# Side-chain replacements in a minibinder against a Rhizobium gp6-like connector protein

The target was the phage gp6-like head-tail connector protein from Rhizobium.

Target sequence: MALQTYSDLISAIDSYTVSAGAPADLCITLAEEALRPLLKHYLMEKKQTLNVLAGQSPTLPDDYQEGRAILVNGCYAKPLSFRNPNLNTGELGYVVTGNTLEIRPVPSTDYVVDLYYFARLPALSDTNPTNWLLTRFPTVYLRASLAQAYHWLKDPDAEQAEKNLTSDALSAVQRDHTLATASGNTIIEELSNW

Starting minibinder: MSEAFLKFLRAWQDQMEDPIEAMMDLYKAYKQYEKDVKKTGDKEKAFKEFEKRFKKLQKKYGVDESKMREPLKEFYDKVMNQ

This is the structural model for those sequences.
């Protein structure tokens, strides 16, 4: 119950640093940027349906971080890579180019894409005071923010201690995701053999 | 932190591989801008001083002025229209 909102997190950072002048709002922003590439969790999961004109490629959502599954008119499209760009006859594929989702082969009629993806961690602010990470894993937010605060204060021992605590807290996030994924997300892996 | 500045800060962050010190330096420049506005009430003068500080930061971190031209214009427009 200690940390429910952005304001609570600001207050906690100021309290732990004894109001030594570290700018808590900046520290939270820096912590979020450091955490984003390390986060993968089922609470980031989103679905968006995209209606696309023939021959065109849709734009990815603004909060897109990583694809989970792509269905074109209800049919699974496999991810293509630079090293493995080939499709068997009758298969659908996709590639992400910048902010664009390209379907292969390019549909000749209007089509529907069901995009299942992981969304970026939303930034905290006065107008957006909660997110899933703060609600479920407040220790991650606190420790990552304090690492940034102690960096500002040029206290490398405290900074390293908070980085270690952040890593420990992130293990709980990863474990929670792994347990949920192992129990619930078998449908995509089962498409060809059940 | 204002929404306008946060957007500008993120554009600045995107210009470099290891942005932490650069983001802190920009934050300091912005806080000085706020202090200047509070003292004088003259947003135009304060923003010109901010621009001078930001130009020094671009040199310090090797960021080409063209990369930040549009973000800086957007930031100016938002700050002056608040």
């Amino acid at each position: 119950m200690a940390l429910q909102t952005y304001s609570d997190l600001i207050s906690a950072i100021d309290s732990y640093t004894v109001s030594a002048g570290a700018p808590a709002d900046l520290c939270i922003t820096l912590a979020e940027e450091a955490l984003r590439p390390l986060l993968k969790h089922y609470l980031m999961e989103k679905k968006q349906t995209l209606n696309v004109l023939a021959g065109q490629s849709p734009t990815l959502p603004d909060d897109y971080q990583e694809g989970r599954a792509i269905l074109v008119n209800g049919c699974y499209a496999k991810p293509l890579s630079f090293r493995n760009p080939n499709l068997n006859t009758g298969e659908l594929g996709y590639v992400v180019t910048g902010n664009t989702l390209e379907i292969r082969p390019v549909p000749s009629t209007d089509y529907v894409v069901d995009l299942y993806y992981f969304a970026r961690l939303p930034a905290l602010s006065d107008t957006n005071p909660t997110n899933w990470l703060l609600t479920r894993f407040p220790t991650v937010y606190l420790r990552a923010s304090l690492a940034q605060a102690y960096h500002w204060l040029k206290d490398p021992d405290a900074e390293q201690a908070e980085k270690n605590l952040t890593s420990d807290a992130l293990s709980a996030v990863q474990r929670d995701h792994t347990l949920a994924t192992a129990s619930g997300n078998t449908i995509i892996e089962e498409l060809s053999n059940w | 932190m204002s929404e306008a500045f946060l957007k500008f800060l993120r554009a600045w962050q995107d210009q470099m591989e290891d942005p932490i010190e650069a983001m802190m330096d920009l934050y300091k420049a912005y806080k000085q801008y706020e202090k200047d506005v509070k003292k004088t009430g003259d947003k135009e003068k304060a923003f010109k001083e901010f621009e001078k500080r930001f130009k020094k930061l671009q040199k310090k971190y090797g960021v080409d002025e063209s990369k930040m031209r549009e973000p800086l214009k957007e930031f100016y427009d938002k700050v002056m229209n608040q």

All structures and binding effects here were computed, and none was tested experimentally.

## Glu3Asp, Leu6Gln and Asn81Ala

The Glu3Asp, Leu6Gln, Asn81Ala variant was predicted to form a tighter complex than the starting design. In binder helix 1, Glu3 had lacked a stable partner, whereas Asp3 hydrogen-bonded to target Thr127. Leu6 had grazed target Thr29, whereas the Gln6 amide hydrogen-bonded to the backbone of target Leu124. Position 81, in helix 4, stayed out of contact. Binder Pro19 and Ile20 also gained packing against target Glu33 and Leu30, respectively. The new hydrogen bonds plausibly helped, though no replacement was tested alone. All three were carried forward.

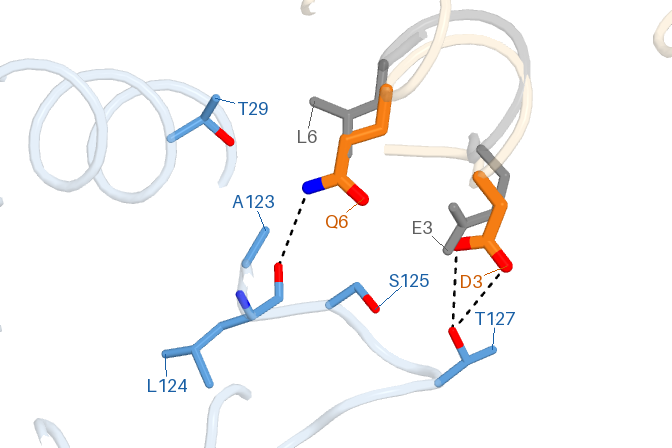
Leu6Gln and Glu3Asp, with old side chains gray, new ones orange, and target residues including Thr29, Leu124 and Thr127 blue. The close-ups each come from a single predicted structure, whose polar contacts are dashed; the text follows the consensus of the predictions, so the two can differ.

## Met23Tyr

The Met23Tyr variant was expected to bind far less avidly than the current lead and was dropped. Met23, in binder helix 2, had rested against target Thr29, Leu30 and Glu33. With tyrosine, no reliable binding arrangement emerged, suggesting that a rigid ring could not fit where flexible methionine had.

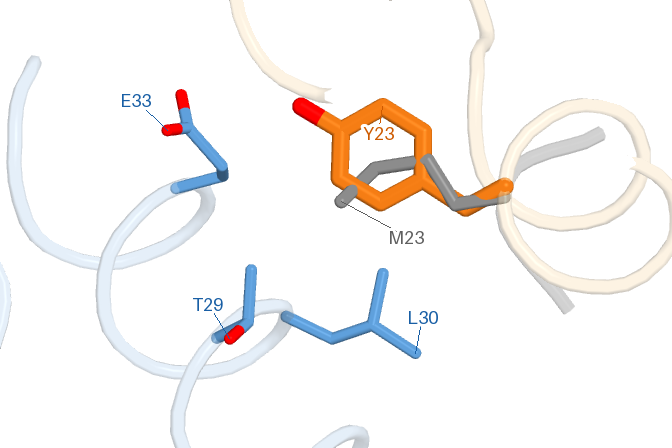
Met23Tyr beside target Thr29, Leu30 and Glu33.

## Ile20Trp, Met23Leu and Tyr27Val

Put simply, Ile20Trp, Met23Leu and Tyr27Val made the modeled binder stick far less tightly. Along binder helix 2, Ile20 and Met23 had covered target Leu30 and Glu33, while Tyr27 had lain against target Pro23, Leu26 and Trp152 and hydrogen-bonded to Asp25. The variant could not be placed confidently and was discarded. Valine lacks tyrosine's ring and hydroxyl, but any of these changes could have been responsible.

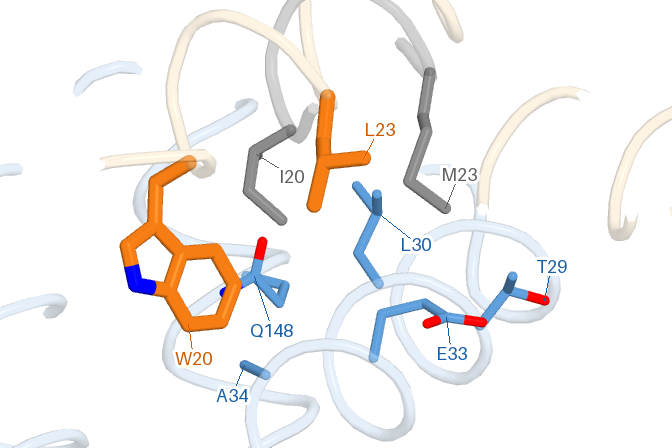
Ile20Trp and Met23Leu with target Thr29, Leu30, Glu33 and Gln148.

## Ile20Thr

Ile20Thr, placed in the current lead, shifted predicted binding favorably. Binder Ile20 had packed against target Leu30 and Glu33, while the smaller threonine only brushed target Leu30, Gln148 and His151. Lighter contact did not itself explain the gain, although a small polar side chain may have better suited these partly polar surroundings. This variant became the current lead.

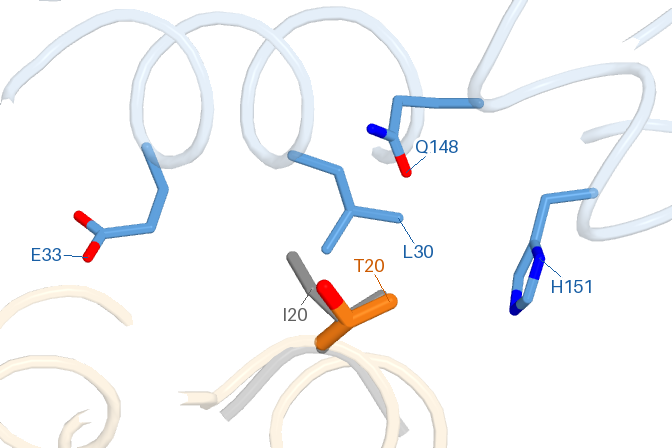
Ile20Thr among target Leu30, Glu33, Gln148 and His151.

## Arg10Gln, Met23Gln and Met24Gln

For the Arg10Gln, Met23Gln, Met24Gln variant, the computed verdict was strongly detrimental. Binder Arg10, in helix 1, had lain against the likewise positive target Arg120. Met23 had covered target Thr29, Leu30 and Glu33, and Met24 had met target His151 and Trp152. No dependable complex emerged, perhaps because polar amides substituted poorly for the nonpolar methionines. The lead was unchanged.

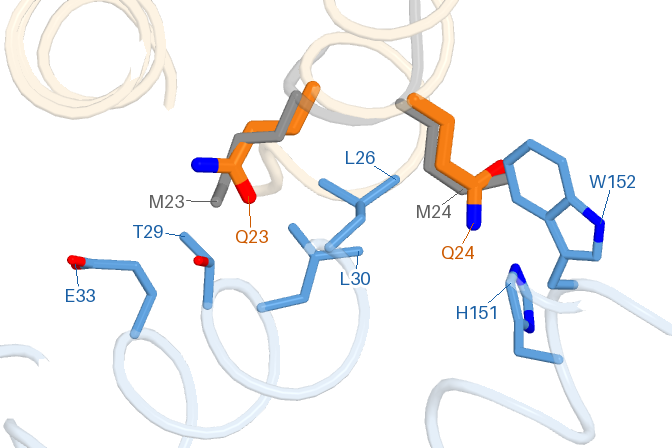
Met24Gln and Met23Gln with target Thr29, Leu30, Glu33, His151 and Trp152.

## Thr20Leu, Glu21Gln and Tyr27Met

The modeled complex with the Thr20Leu, Glu21Gln, Tyr27Met variant was far weaker than with the current lead. In binder helix 2, Thr20 had made only light contact, but Glu21 had hydrogen-bonded to target His151 and Tyr27 to target Asp25. The variant's position on the target was uncertain, and it was set aside. Losing the tyrosine ring and hydroxyl was one possible cause, and losing the glutamate charge another.

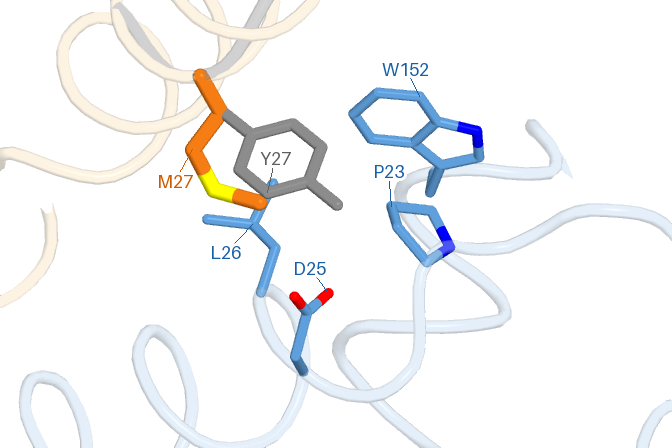
Tyr27Met, laid onto the earlier design's pose, near target Pro23, Asp25, Leu26 and Trp152.

## Asp3Glu, Gln13Tyr and Tyr27Arg

The Asp3Glu, Gln13Tyr, Tyr27Arg variant was predicted to bind much less avidly than the current lead. Binder Asp3, Gln13 and Tyr27 had hydrogen-bonded to target Thr127, Glu33 and Asp25, respectively. Arginine might in principle pair with that aspartate, but no trustworthy arrangement was found. The loss could not be assigned to one replacement, and none was kept.

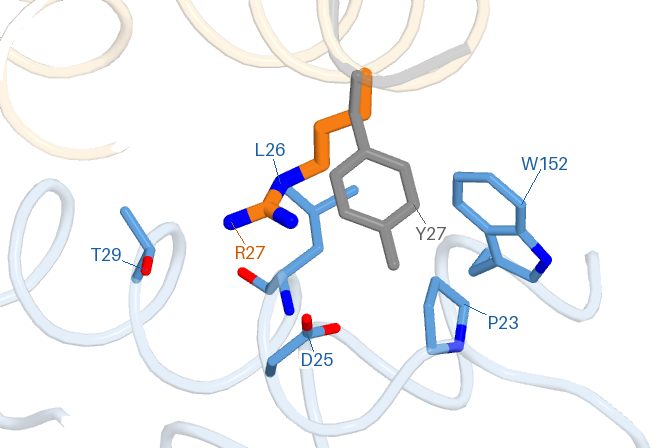
Tyr27Arg, overlaid on the earlier design's pose, with target Pro23, Asp25, Leu26 and Trp152.

## Arg10Ile, Pro19Val and Tyr27Arg

Together, Arg10Ile, Pro19Val and Tyr27Arg greatly loosened the binder's predicted grip. Binder Arg10 had touched target Arg120, Pro19 had met target Glu33, and Tyr27 had packed against target Pro23, Asp25 and Leu26. The variant had no convincing placement and was dropped. Both Arg27 variants fared badly, consistent with a preference for tyrosine, though each carried other changes.

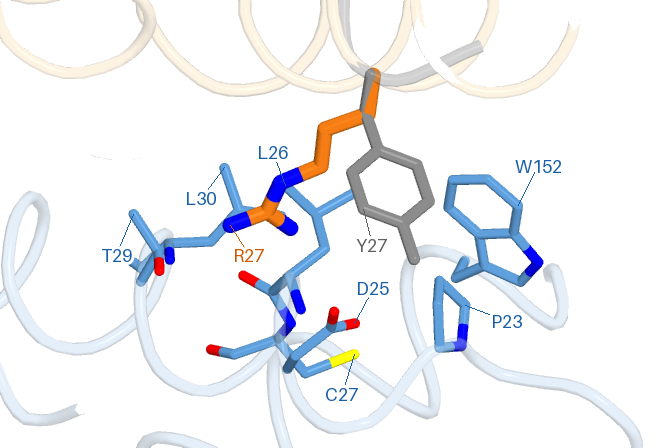
Tyr27Arg, superimposed on the earlier design's pose, with target residues including Pro23, Asp25, Leu26 and Leu30.

## Pro19Asn

Introducing Pro19Asn into the current lead shifted computed binding sharply for the worse. Pro19, early in binder helix 2, had packed against target Glu33, whereas asparagine found no lasting partner. Binder Glu21 and Met24 both lost contact with target His151, although Asp3 gained a hydrogen bond to target Ser125. Proline's rigidity may have positioned the helix, and it was retained.

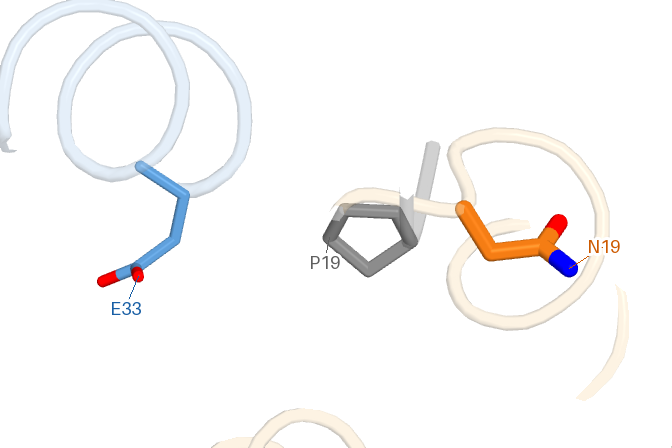
Pro19Asn beside target Glu33.

## Leu9Arg

The prediction for Leu9Arg was severely detrimental. Leu9, in binder helix 1, had only skimmed target Leu26 and Thr29, yet the arginine variant could not be positioned reliably. A long, charged side chain probably fitted poorly beside the target leucine or disturbed the binder's own packing. Leu9 stayed.

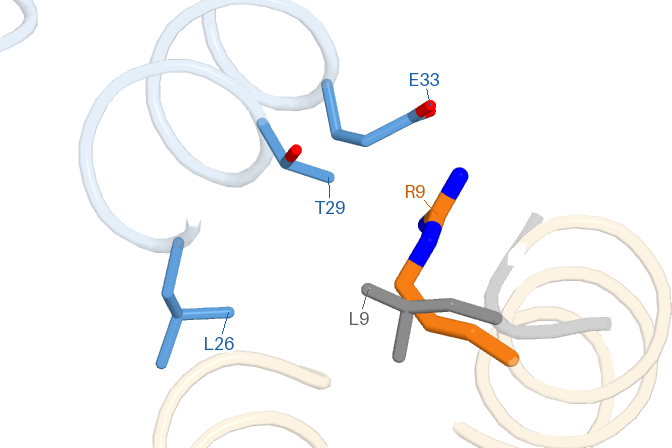
Leu9Arg with target Leu26, Thr29 and Glu33.

## Asp3Tyr, Met23Val and Tyr27Trp

The Asp3Tyr, Met23Val, Tyr27Trp variant gave a far weaker predicted complex than the current lead and was not kept. It removed the binder groups that had hydrogen-bonded to target Thr127 and Asp25, and shortened the side chain lying across target Thr29, Leu30 and Glu33. No clear binding mode remained. Keeping an aromatic ring at binder position 27 was insufficient in this combination.

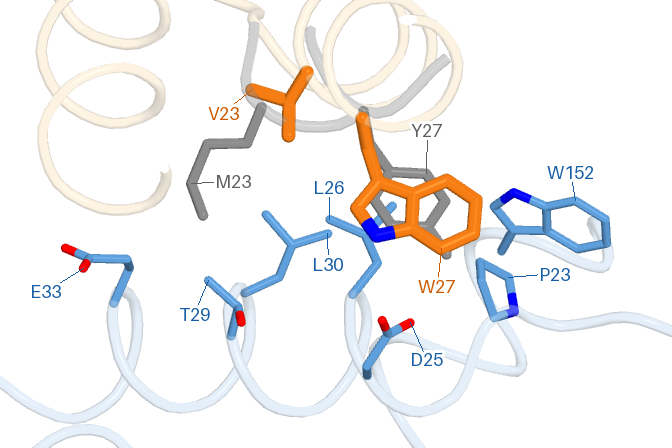
Tyr27Trp and Met23Val with target residues including Asp25, Leu26, Leu30 and Glu33.

## Ala4Leu, Glu21Asp and Met68His

The Ala4Leu, Glu21Asp, Met68His variant was expected to bind less avidly than the current lead. Binder Asp21 preserved the hydrogen bond to target His151, while positions 4 (helix 1) and 68 (helix 4) stayed out of contact. Binder Gln6 gained a hydrogen bond to target Thr29, and Arg10 traded packing against target Arg120 for a salt bridge with target Glu33. These seemingly helpful contacts did not explain the decline. The lead stood.

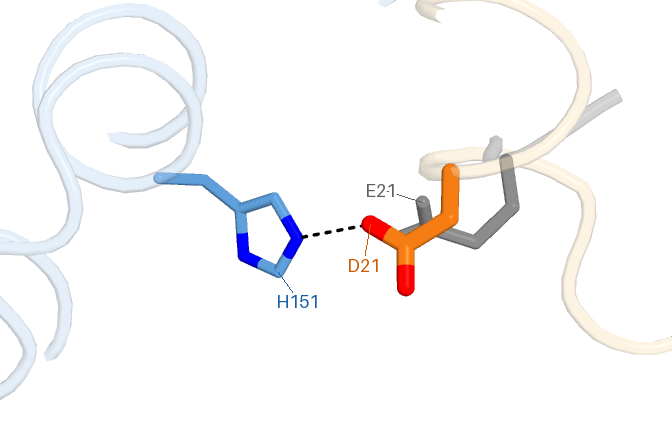
Glu21Asp beside target His151.

## Glu21Arg

Put simply, Glu21Arg made the modeled binder stick much less tightly. Binder Glu21 had hydrogen-bonded to target His151, while arginine made no persistent contact. A carboxylate can accept a hydrogen bond from histidine and arginine's side chain cannot, which probably contributed to the loss. Glu21 was retained.

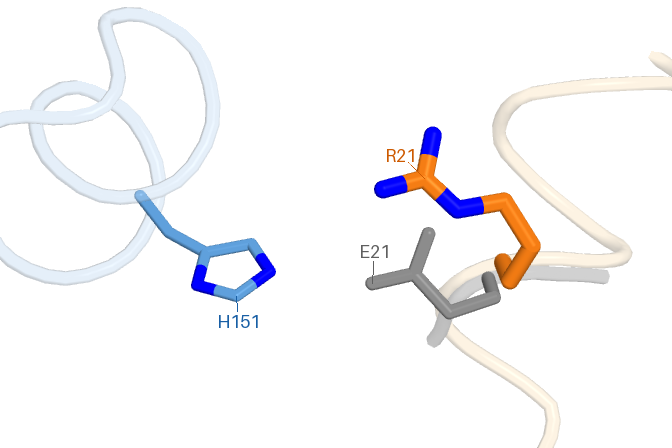
Glu21Arg beside target His151.

## Asp14Lys, Met23Phe and Glu51Arg

Asp14Lys, Met23Phe and Glu51Arg, placed in the current lead, shifted predicted binding very unfavorably. Binder Asp14 had sat near the likewise negative target Glu33, and Glu51, in helix 3, had lacked a target partner. Despite removing that charge conflict, the variant yielded no credible complex and was dropped. Phenylalanine in place of the well-packed Met23 was the likeliest cause, given the result with tyrosine.

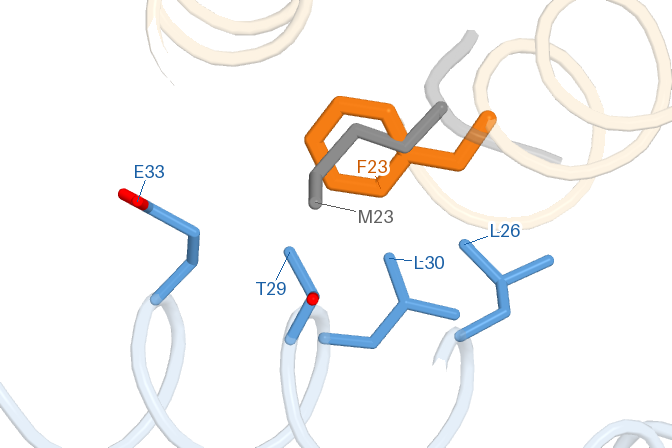
Met23Phe with target Leu26, Thr29, Leu30 and Glu33.

## Asp14Gln

For Asp14Gln, the computed verdict was essentially inconsequential. Glutamine removed the negative charge in binder helix 1 near target Glu33 but formed no stable contact, and binder Arg10 lost its packing against target Arg120. The repulsion was perhaps weak, or its relief was offset. Asp14 stayed.

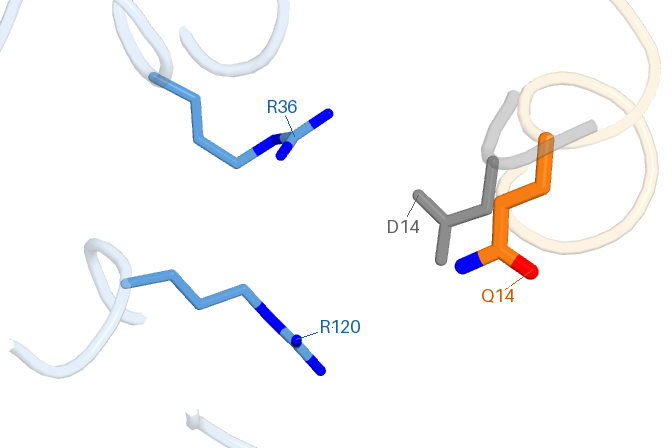
Asp14Gln with target Arg36 and Arg120.

## Arg10Leu, Asp64Met and Val79Ala

The Arg10Leu, Asp64Met, Val79Ala variant formed a tighter modeled complex than the current lead. Binder Arg10 had pressed against target Arg120, whereas neutral Leu10 lightly touched target Thr29. Positions 64 (a loop) and 79 (helix 4) remained out of contact, and binder Met1 lost its packing against target Leu26. Relief of repulsion between the arginines was a plausible explanation, but was not isolated. All three replacements were carried forward.

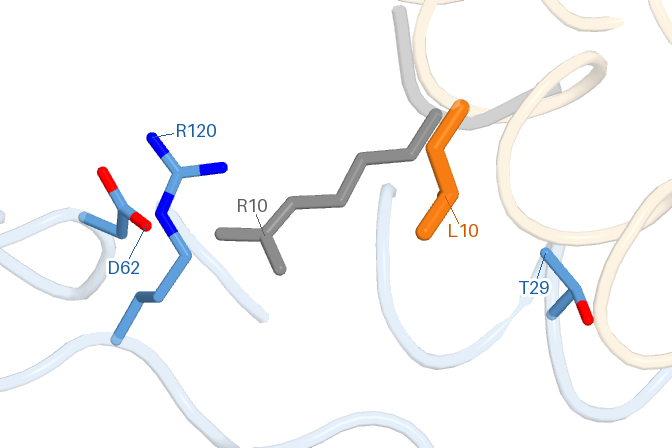
Arg10Leu with target Thr29, Asp62 and Arg120.

## Leu9Ile

The Leu9Ile variant was predicted to bind far less avidly than the current lead and was discarded. Binder Leu9 had grazed target Leu26 and Thr29, and isoleucine packed more definitely against Leu26, so the contacts did not account for the loss. Taken with Leu9Arg, this suggested that leucine's particular shape mattered, possibly for the binder's own helix packing.

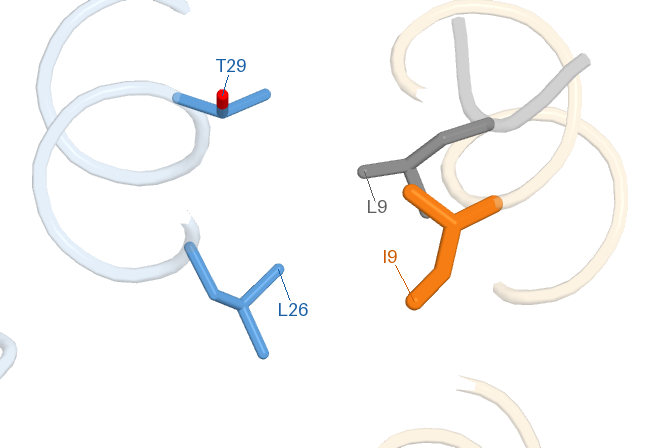
Leu9Ile beside target Leu26 and Thr29.

## Gln13Ala

Gln13Ala made the binder stick more tightly in the prediction. Gln13, in binder helix 1, had both hydrogen-bonded to and packed against target Glu33, and alanine kept only the packing. Binder Leu10 and Met23 gained packing against that glutamate, Pro19 lost it, and Asp14 came near its negative charge. A small, helix-favoring residue may have let its neighbors settle closer, outweighing the lost hydrogen bond. The replacement was kept.

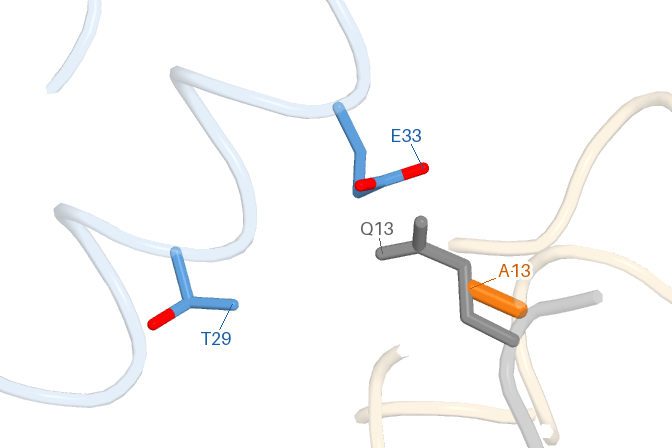
Gln13Ala beside target Thr29 and Glu33.

## The resulting design and what the predictions favored

The best design carried Glu3Asp, Leu6Gln, Arg10Leu, Gln13Ala, Ile20Thr, Asp64Met, Val79Ala and Asn81Ala. It was predicted to bind far better than the starting design, with a confidently modeled interface.

Final sequence: MSDAFQKFLLAWADQMEDPTEAMMDLYKAYKQYEKDVKKTGDKEKAFKEFEKRFKKLQKKYGVMESKMREPLKEFYDKAMAQ

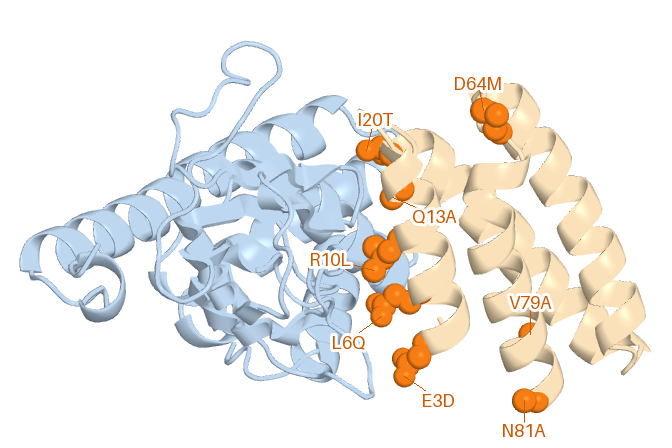
The whole final complex, with the target pale blue, the binder pale orange, and side chains that differ from the start as orange spheres.

The predictions favored an interface built on binder helix 2. Flexible, nonpolar Met23 lay across target Thr29, Leu30 and Glu33. Met24 met target His151 and Trp152, and Lys28 also packed against that tryptophan. Tyr27 offered a ring to target Pro23 and Leu26 and a hydrogen bond to Asp25, although neither it nor Met24 was replaced alone. Single replacements supported rigid proline at binder position 19, small polar threonine at 20, and glutamate at 21 facing target His151.

In binder helix 1, the predictions favored leucine at 9 and alanine at 13. With support only from combined replacements, they also favored neutral leucine at 10, and Asp3 and Gln6 as hydrogen-bond partners for the target loop bearing Leu124 and Thr127.

They disfavored aromatic rings at binder position 23, arginine at 9 or 21, isoleucine at 9 and asparagine at 19. Every variant that gave up Met23 or Tyr27 was predicted to bind far worse, so the results favored preserving that pair and adjusting size and charge around it.